Side-chain swaps in a minibinder against a Theileria serine hydrolase domain-containing protein

Target, possibly a single domain of the protein: MKLNVLFLHGLVQTPEMLSESFSNLNKSLSKILNITYLKSPYELKNFPAFCKITSEKTDEEIKELEKIVRENYYRRKGKKNTYGGTWFFTDSDGNYSPQLKNVKIIGLEESLDFVLNECKRTNCDGLLGFSQGSLISAILAKKTLNDPTLGWKAKFCILFSSPMPYATSLNTLLTSGDKIKTPSLHILGKSDVMVPNHRSLLLTECFVDPIIHYHEGGHDIPHSDDVSVYENFLSKFL

Starting binder, 70 residues: MTEKQVVEMMVIVAMDFFSDNPDISEEDFIDRVKVLLDEKSGGKLLTDGNEYVFRILLRVVYRGEKAAQQ

Modelled complex:
């Protein structure tokens, strides 16, 4: 018998990118998990505020960037050109500025409703999420515990590189009231410069008895890892 | 967002623009996509110091698209 899970991608990602990132771990975990890689309702068509290309590139750096462009172009050629996803925006103009505290969060309730409905449709047992998707997973877990009339709740969460949000409304949503009793496994990259470990650790404090596991990588799903960490956690719910 | 991810999003924007403007010249393509990138980043992506990098990279996309038309 397998556990049904939804896996929520990060900002500017697609279900296909998420599936690829998880593919090696899934070789072992497919015995336990039946995974639906869910596409966010929105595309991010504007560059996030933290995007940069540094100046004064060497010839070698430019050649490397040209190679990346060429590879990306030919991967996309002949296919429907699609933008990466987002679960919400920080303004009505389709922008995402995660460092801002006093912003109106746009599209979040629609995304939460969408994920909740998909959880019901698939008889979902638990939520997996990466980065922005792990934040959505945490928020949904809390909301469904606080309101049983929603008609579903996660038995567990596995959250990769989950950021404690700077936005006051999201931070308050996670920190107010009781801690999230949903069993949780939190996966942190020791080298993560996009979501430093202290931000992920703050998010873990929102949960009761969080299990914290580190890998040697950065802001990613580890290509290889100690599979027994995942298997031991998941065995509790079989 | 890594520089690789920035470049990947740039490719999406550029290909999207070319699909609507398949007869455009190389220089007009580069100039107009540069304006789009500036708009889509709130003026924060393109600087005087890095503009030349984007011009080089956009040329790669344009030449790929033109070769595909033949």
């Amino acid at each position: 018998m397998k556990l049904n899970v939804l896996f929520l991608h990060g900002l500017v990602q697609t279900p296909e990118m998420l599936s690829e990132s998880f593919s090696n771990l899934n070789k072992s975990l497919s015995k336990i998990l039946n995974i639906t890689y869910l596409k966010s309702p929105y595309e991010l068509k504007n560059f996030p505020a933290f995007c940069k290309i540094t100046s004064e590139k060497t010839d070698e750096e430019i050649k490397e960037l040209e190679k990346i462009v060429r590879e990306n172009y030919y991967r996309r050629k002949g296919k429907k050109n699609t933008y990466g996803g987002t679960w919400f925006f920080t303004d009505s103009d389709g922008n995402y500025s995660p460092q801002l505290k006093n912003v109106k969060i746009i599209g979040l309730e629609e995304s939460l409703d969408f994920v909740l409905n998909e959880c019901k449709r698939t008889n979902c047992d638990g939520l997996l999420g990466f980065s922005q998707g792990s934040l959505i997973s945490a928020i949904l877990a809390k909301k469904t515990l606080n309101d049983p009339t929603l008609g579903w709740k996660a038995k567990f969460c596995i959250l990769f590189s989950s950021p404690m949000p700077y936005a006051t409304s999201l931070n308050t949503l996670l920190t107010s009231g009781d801690k999230i009793k949903t069993p949780s496994l939190h996966i942190l990259g020791k080298s993560d410069v996009m979501v430093p470990n202290h931000r992920s650790l703050l998010l873990t404090e929102c949960f009761v008895d969080p299990i914290i596991h580190y890998h040697e990588g950065g802001h990613d799903i580890p290509h290889s890892d100690d599979v027994s960490v995942y298997e031991n956690f998941l065995s509790k719910f079989l | 967002m890594t520089e690789k991810q920035v470049v990947e999003m740039m490719v999406i924007v550029a290909m999207d623009f070319f699909s609507d403007n398949p007869d455009i010249s190389e220089e007009d393509f580069i100039d107009r996509v540069k304006v789009l990138l500036d708009e889509k980043s709130g003026g924060k992506l393109l600087t005087d110091g890095n503009e030349y990098v984007f011009r080089i990279l956009l040329r790669v996309v344009y030449r790929g698209e033109k070769a595909a038309q033949q």

The site combined a helical stretch of the target, including I62, L65, I68, V69 and Y73, with loops carrying F47 to K57 and N81 to Y83. The binder met it mainly through its first and third helices, while its second leaned on target F47. All structures and binding changes here are a model's predictions, and none was measured. Each step was compared with the parent, the best design up to then.

Step 1, V6S/I56W, ranked far worse. Binder V6 had packed against target F47, C51 and I53, and binder I56 against target I62 and E66. The variant could not be placed reliably. Serine may have been too polar or tryptophan too bulky, but the two were not separated.

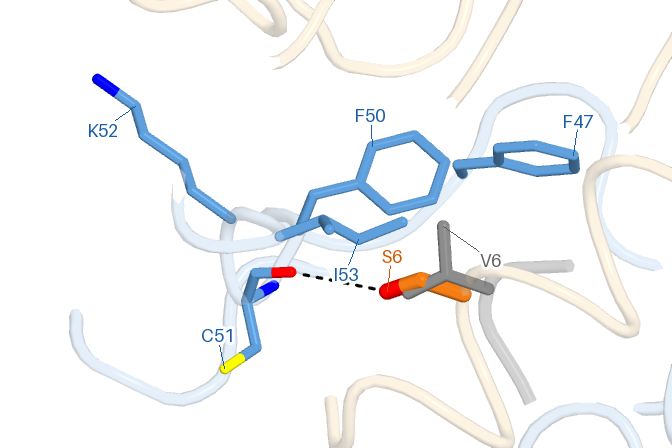
V6S near target F47, C51 and I53, with the old side chain gray, the new one orange and target residues blue. These views use one predicted model apiece and draw its polar contacts as dashes; the discussion ignores those that don't recur across predictions.

In step 2, V11T/G49P had a strongly negative predicted effect. Threonine at 11 kept target N72 and Y73 but lost V69, while proline at 49 settled against target E56. Binder M9 also left target K45 and N46. A hydroxyl in a hydrophobic patch or a stiffened loop could have been responsible.

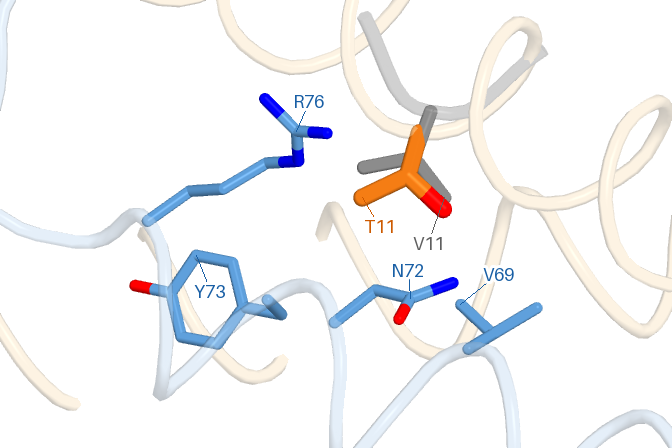
V11T with target V69, N72, Y73 and R76.

L57I, step 3, gave a poorer predicted binder. Isoleucine still touched target L65 and V69 but no longer E66, and binder V7, M10 and V11 all lost target V69. Branching nearer the backbone apparently disturbed the surrounding packing, even with size unchanged.

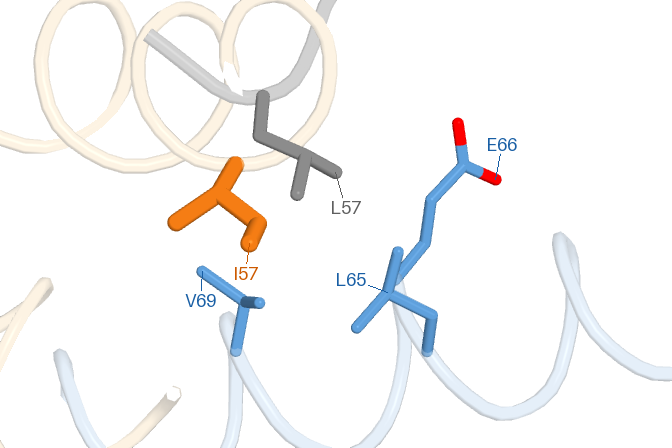
L57I with target L65, E66 and V69.

Step 4 paired V6L/M15F and ranked much worse. Leucine retained the valine's partners and added target K52. Phenylalanine stayed on target Y73 but lost R76, which the flexible methionine had reached. Binder E65 also lost its backbone hydrogen bond to target Y73. Either larger side chain may have fitted poorly.

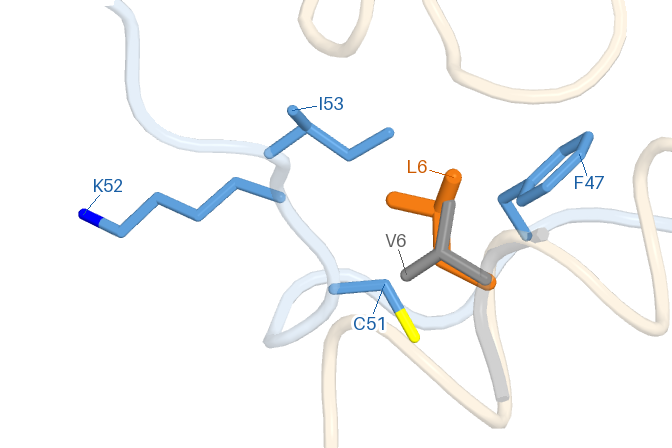
V6L with target F47, C51, K52 and I53.

The predicted effect of step 5, I12W/E65V, was sharply negative. Binder I12 had rested on target R76, T82 and Y83, and binder E65 had hydrogen-bonded to target Y73. No dependable binding pose emerged. Tryptophan may have crowded the loop, and valine has no side-chain group for hydrogen bonding.

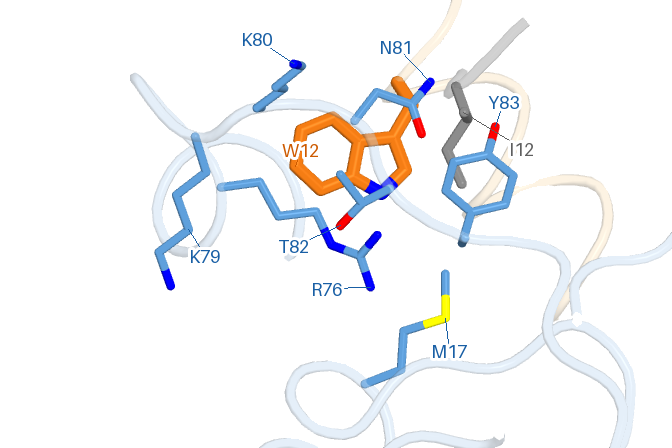
I12W with target R76, N81, T82 and Y83.

Step 6, K4Y/I12P, produced a better predicted binder and became the parent. Tyrosine lay on target I68, as lysine had, perhaps offering it a broader nonpolar face. Proline gave up target T82 but kept R76, Y83 and the backbone hydrogen bond to N81. Binder T2 gained target F50 and M194, while binder M1 lost target V12, P48 and F50. This step alone could not divide the credit.

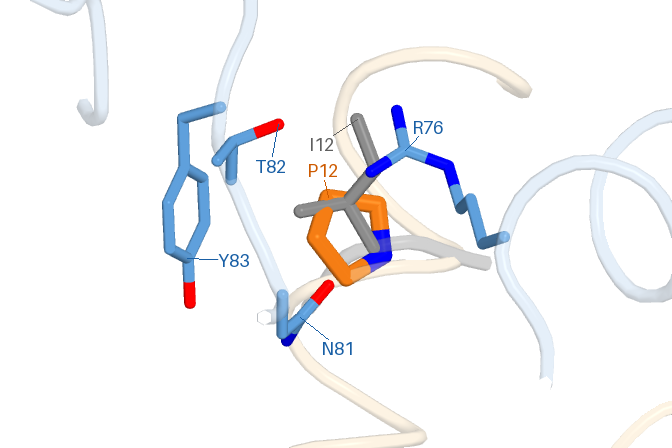
I12P with target R76, N81, T82 and Y83.

In step 7, L45I/E65H ranked worse. Isoleucine still met target F47, and histidine still packed and hydrogen-bonded with target Y73. However, binder V61 lost its contact with that tyrosine and binder G64 its backbone hydrogen bond, suggesting a looser fit at the end of the third helix.

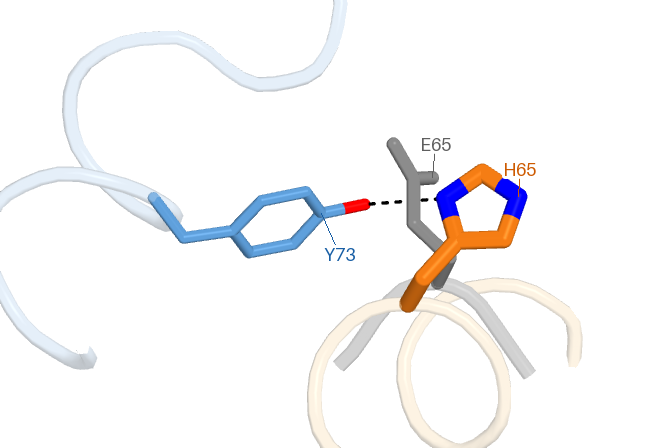
E65H with target Y73.

Step 8, P12I, restored the original residue, and the predicted effect was negative. Isoleucine had the same partners as proline, target R76, N81 and Y83, but binder E8 lost target V12 and its hydrogen bond to N72. With Y4 present, proline itself therefore helped, possibly by shaping the helix around it.

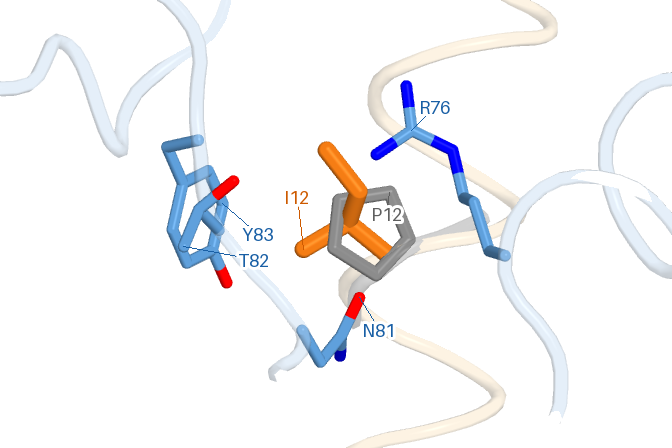
P12I with target R76, N81, T82 and Y83.

P12L in step 9 also ranked worse. Leucine added packing on target N81 and T82, yet binder V7 lost target N72, binder E8 lost target V12 and binder E3 lost target L65. As with isoleucine, a larger side chain here seemed to cost contacts earlier in the helix.

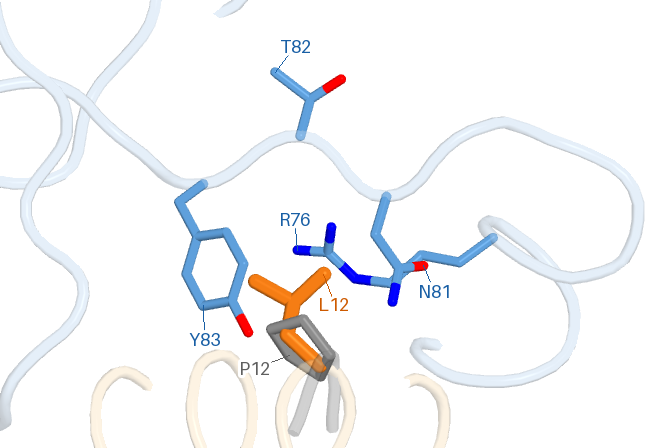
P12L with target R76, N81, T82 and Y83.

Step 10, E3M, was a poorer predicted binder. Methionine kept target L65 but lost I53 and the glutamate's salt bridge to target K57, and contacts shifted around the binder's N-terminus. The negative charge probably mattered beside that lysine.

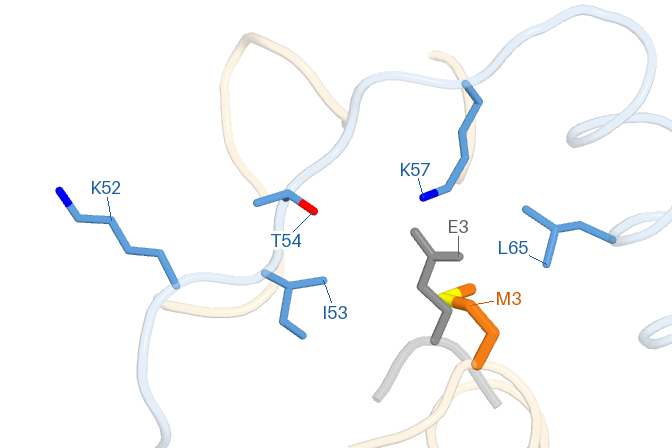
E3M with target I53, K57 and L65.

With M9K/V53I, step 11 ranked far worse. Binder M9 had spread over target V12 and the loop from L44 to P48. Lysine packed only on V12 and F47, though it hydrogen-bonded to the backbone of target L44 and Y83. The new isoleucine kept target I53 and added K57. Partly burying a charge in place of methionine was a plausible cost, but was not tested alone.

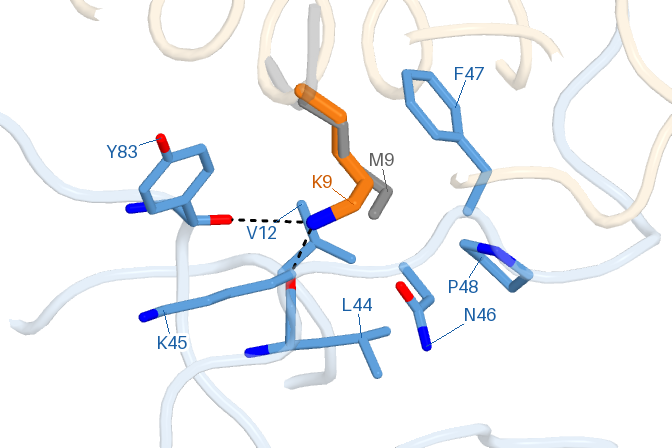
M9K with target V12, L44, F47, P48 and Y83.

V7Y, step 12, had a large negative predicted effect. Valine had sat against target I68, V69 and N72, whereas tyrosine lost these and lay against target I53 and L65. The ring was probably too big for the valine's space.

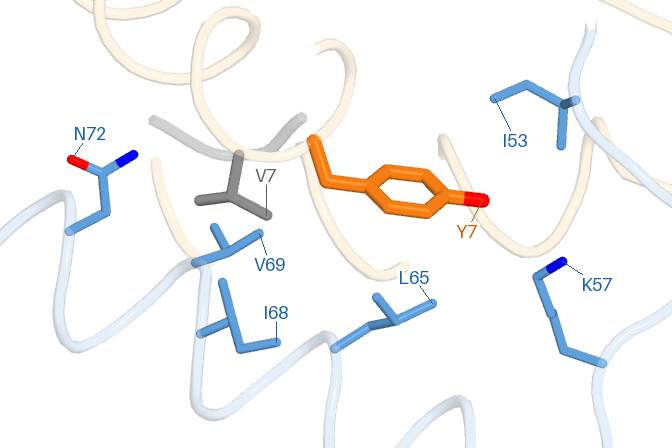
V7Y with target I53, L65, I68, V69 and N72.

For step 13, Q5Y, the predicted effect was positive, and the variant became the parent. Glutamine had only grazed the target, while tyrosine packed on target V12 and F50. Binder T2 lost target M194, but binder D16 gained packing on target Y83 and binder L45 on target C51. The ring appeared to cover hydrophobic surface that glutamine had left unused.

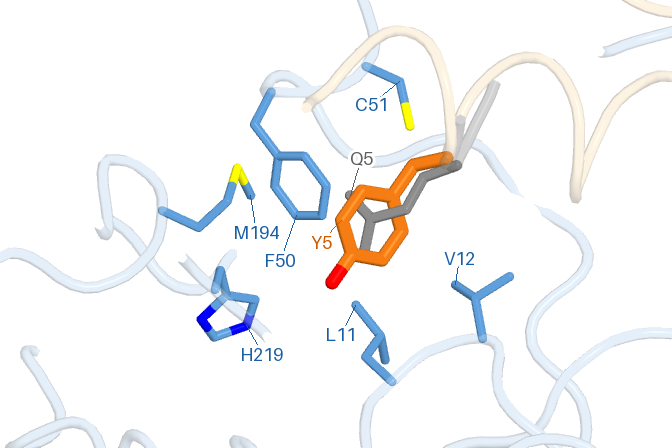
Q5Y with target L11, V12, F50 and M194.

Step 14, V7E/L37S, was a much poorer predicted binder, and its placement was uncertain. The swaps put a charge where valine had met target I68 and V69, and a small hydroxyl where leucine had met target F47. Either could have undermined the hydrophobic packing.

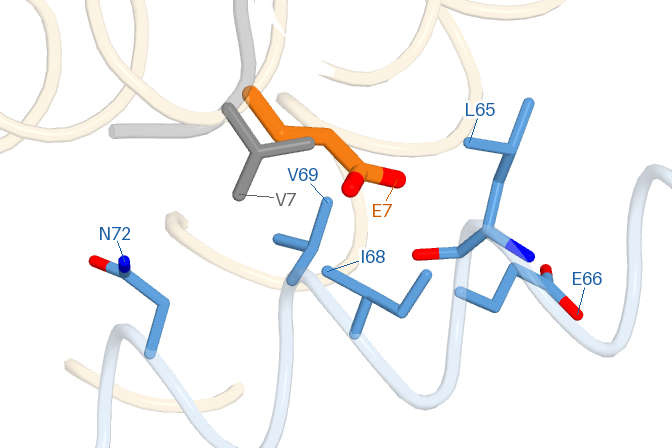
V7E, laid onto the parent's pose, with target I68, V69 and N72.

In step 15, G49I/V60T ranked worse. Isoleucine reached target S55 and E56, and threonine kept target V69 and R70 but lost E66. Binder R59 gained a salt bridge to target E66, while binder Y52 lost its hydrogen bond to the backbone of target K57. Removing the flexible glycine may have shifted the third helix, though threonine's polarity could also have counted.

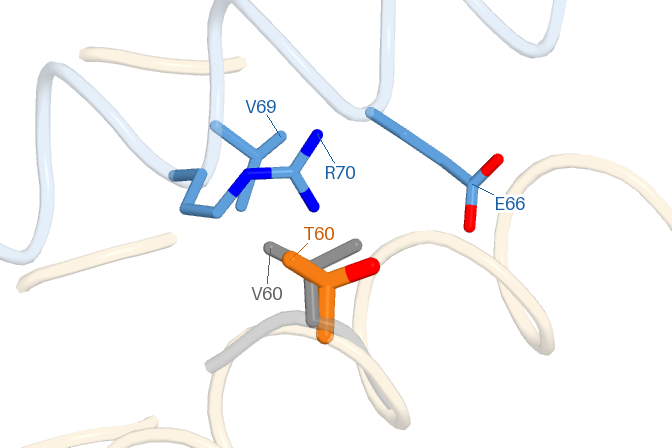
V60T with target E66, V69 and R70.

M10Q/S41T, step 16, had a strongly negative predicted effect and gave no trustworthy pose. Binder M10 had only brushed target F47, and binder S41 had packed against it. Those modest contacts did not explain so large a drop.

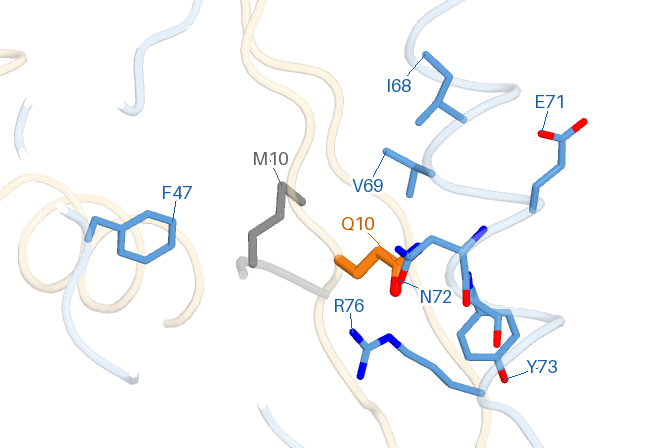
M10Q, laid onto the parent's pose, with target F47, V69 and Y73.

Step 17, M1I/D16S, yielded a poorer predicted binder. Isoleucine gained packing on target V193 and M194, but serine hardly reached target N81 and Y83, to which aspartate had hydrogen-bonded. Losing those bonds was the likelier cause, though the swaps were not separated.

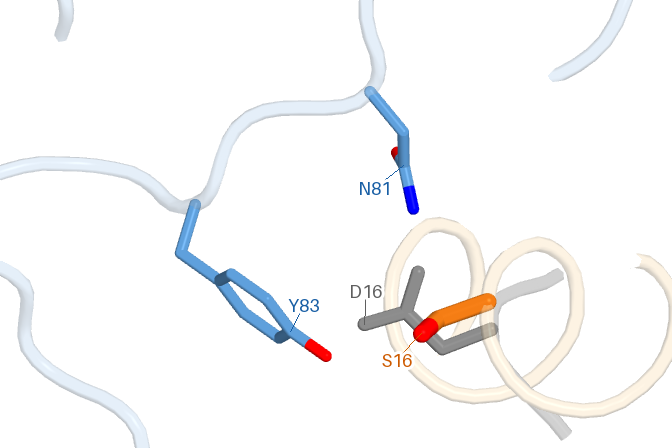
D16S with target N81 and Y83.

The best design carried K4Y/Q5Y/I12P. It ranked far better than the start, and its interface was predicted with confidence.

Final binder: MTEYYVVEMMVPVAMDFFSDNPDISEEDFIDRVKVLLDEKSGGKLLTDGNEYVFRILLRVVYRGEKAAQQ

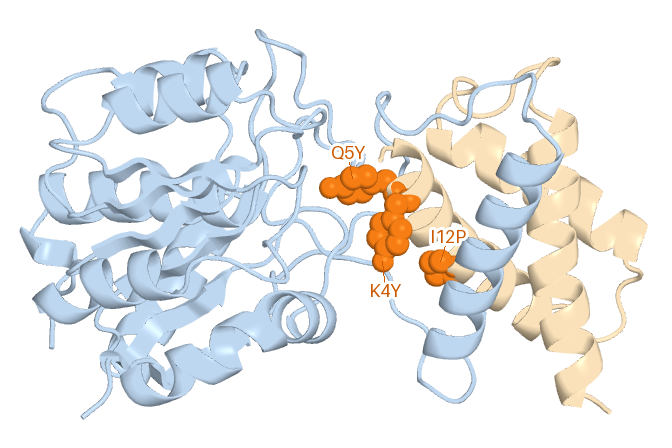
The final complex, with the target pale blue, the binder pale orange and the side chains changed from the start as orange spheres.

On this target, the predictions favored closely fitted hydrophobic side chains in the middle of the interface. Single swaps supported a small valine at binder position 7 against target I68 and V69, leucine at 57 against target L65 and V69, and tyrosine at 5 over target V12 and F50. They also supported proline at binder 12 beside target Y83, and glutamate at binder 3 facing target K57.

Paired swaps gave less certain support for binder V6, M9 and L37 along the target's F47 loop, and for binder V11, M15 and V60 on the target helix. The same held for hydrogen bonds from binder D16 to target N81 and Y83, and from binder E65 to target Y73. Binder Y4 was retained, but its own contribution remained unknown. The predictions argued against bulk at binder 7 and 12, isoleucine at 57 and, more tentatively, polar or charged groups in the hydrophobic patches. Extra contacts at a swapped residue were no guarantee of a better rank, particularly when its neighbours lost theirs.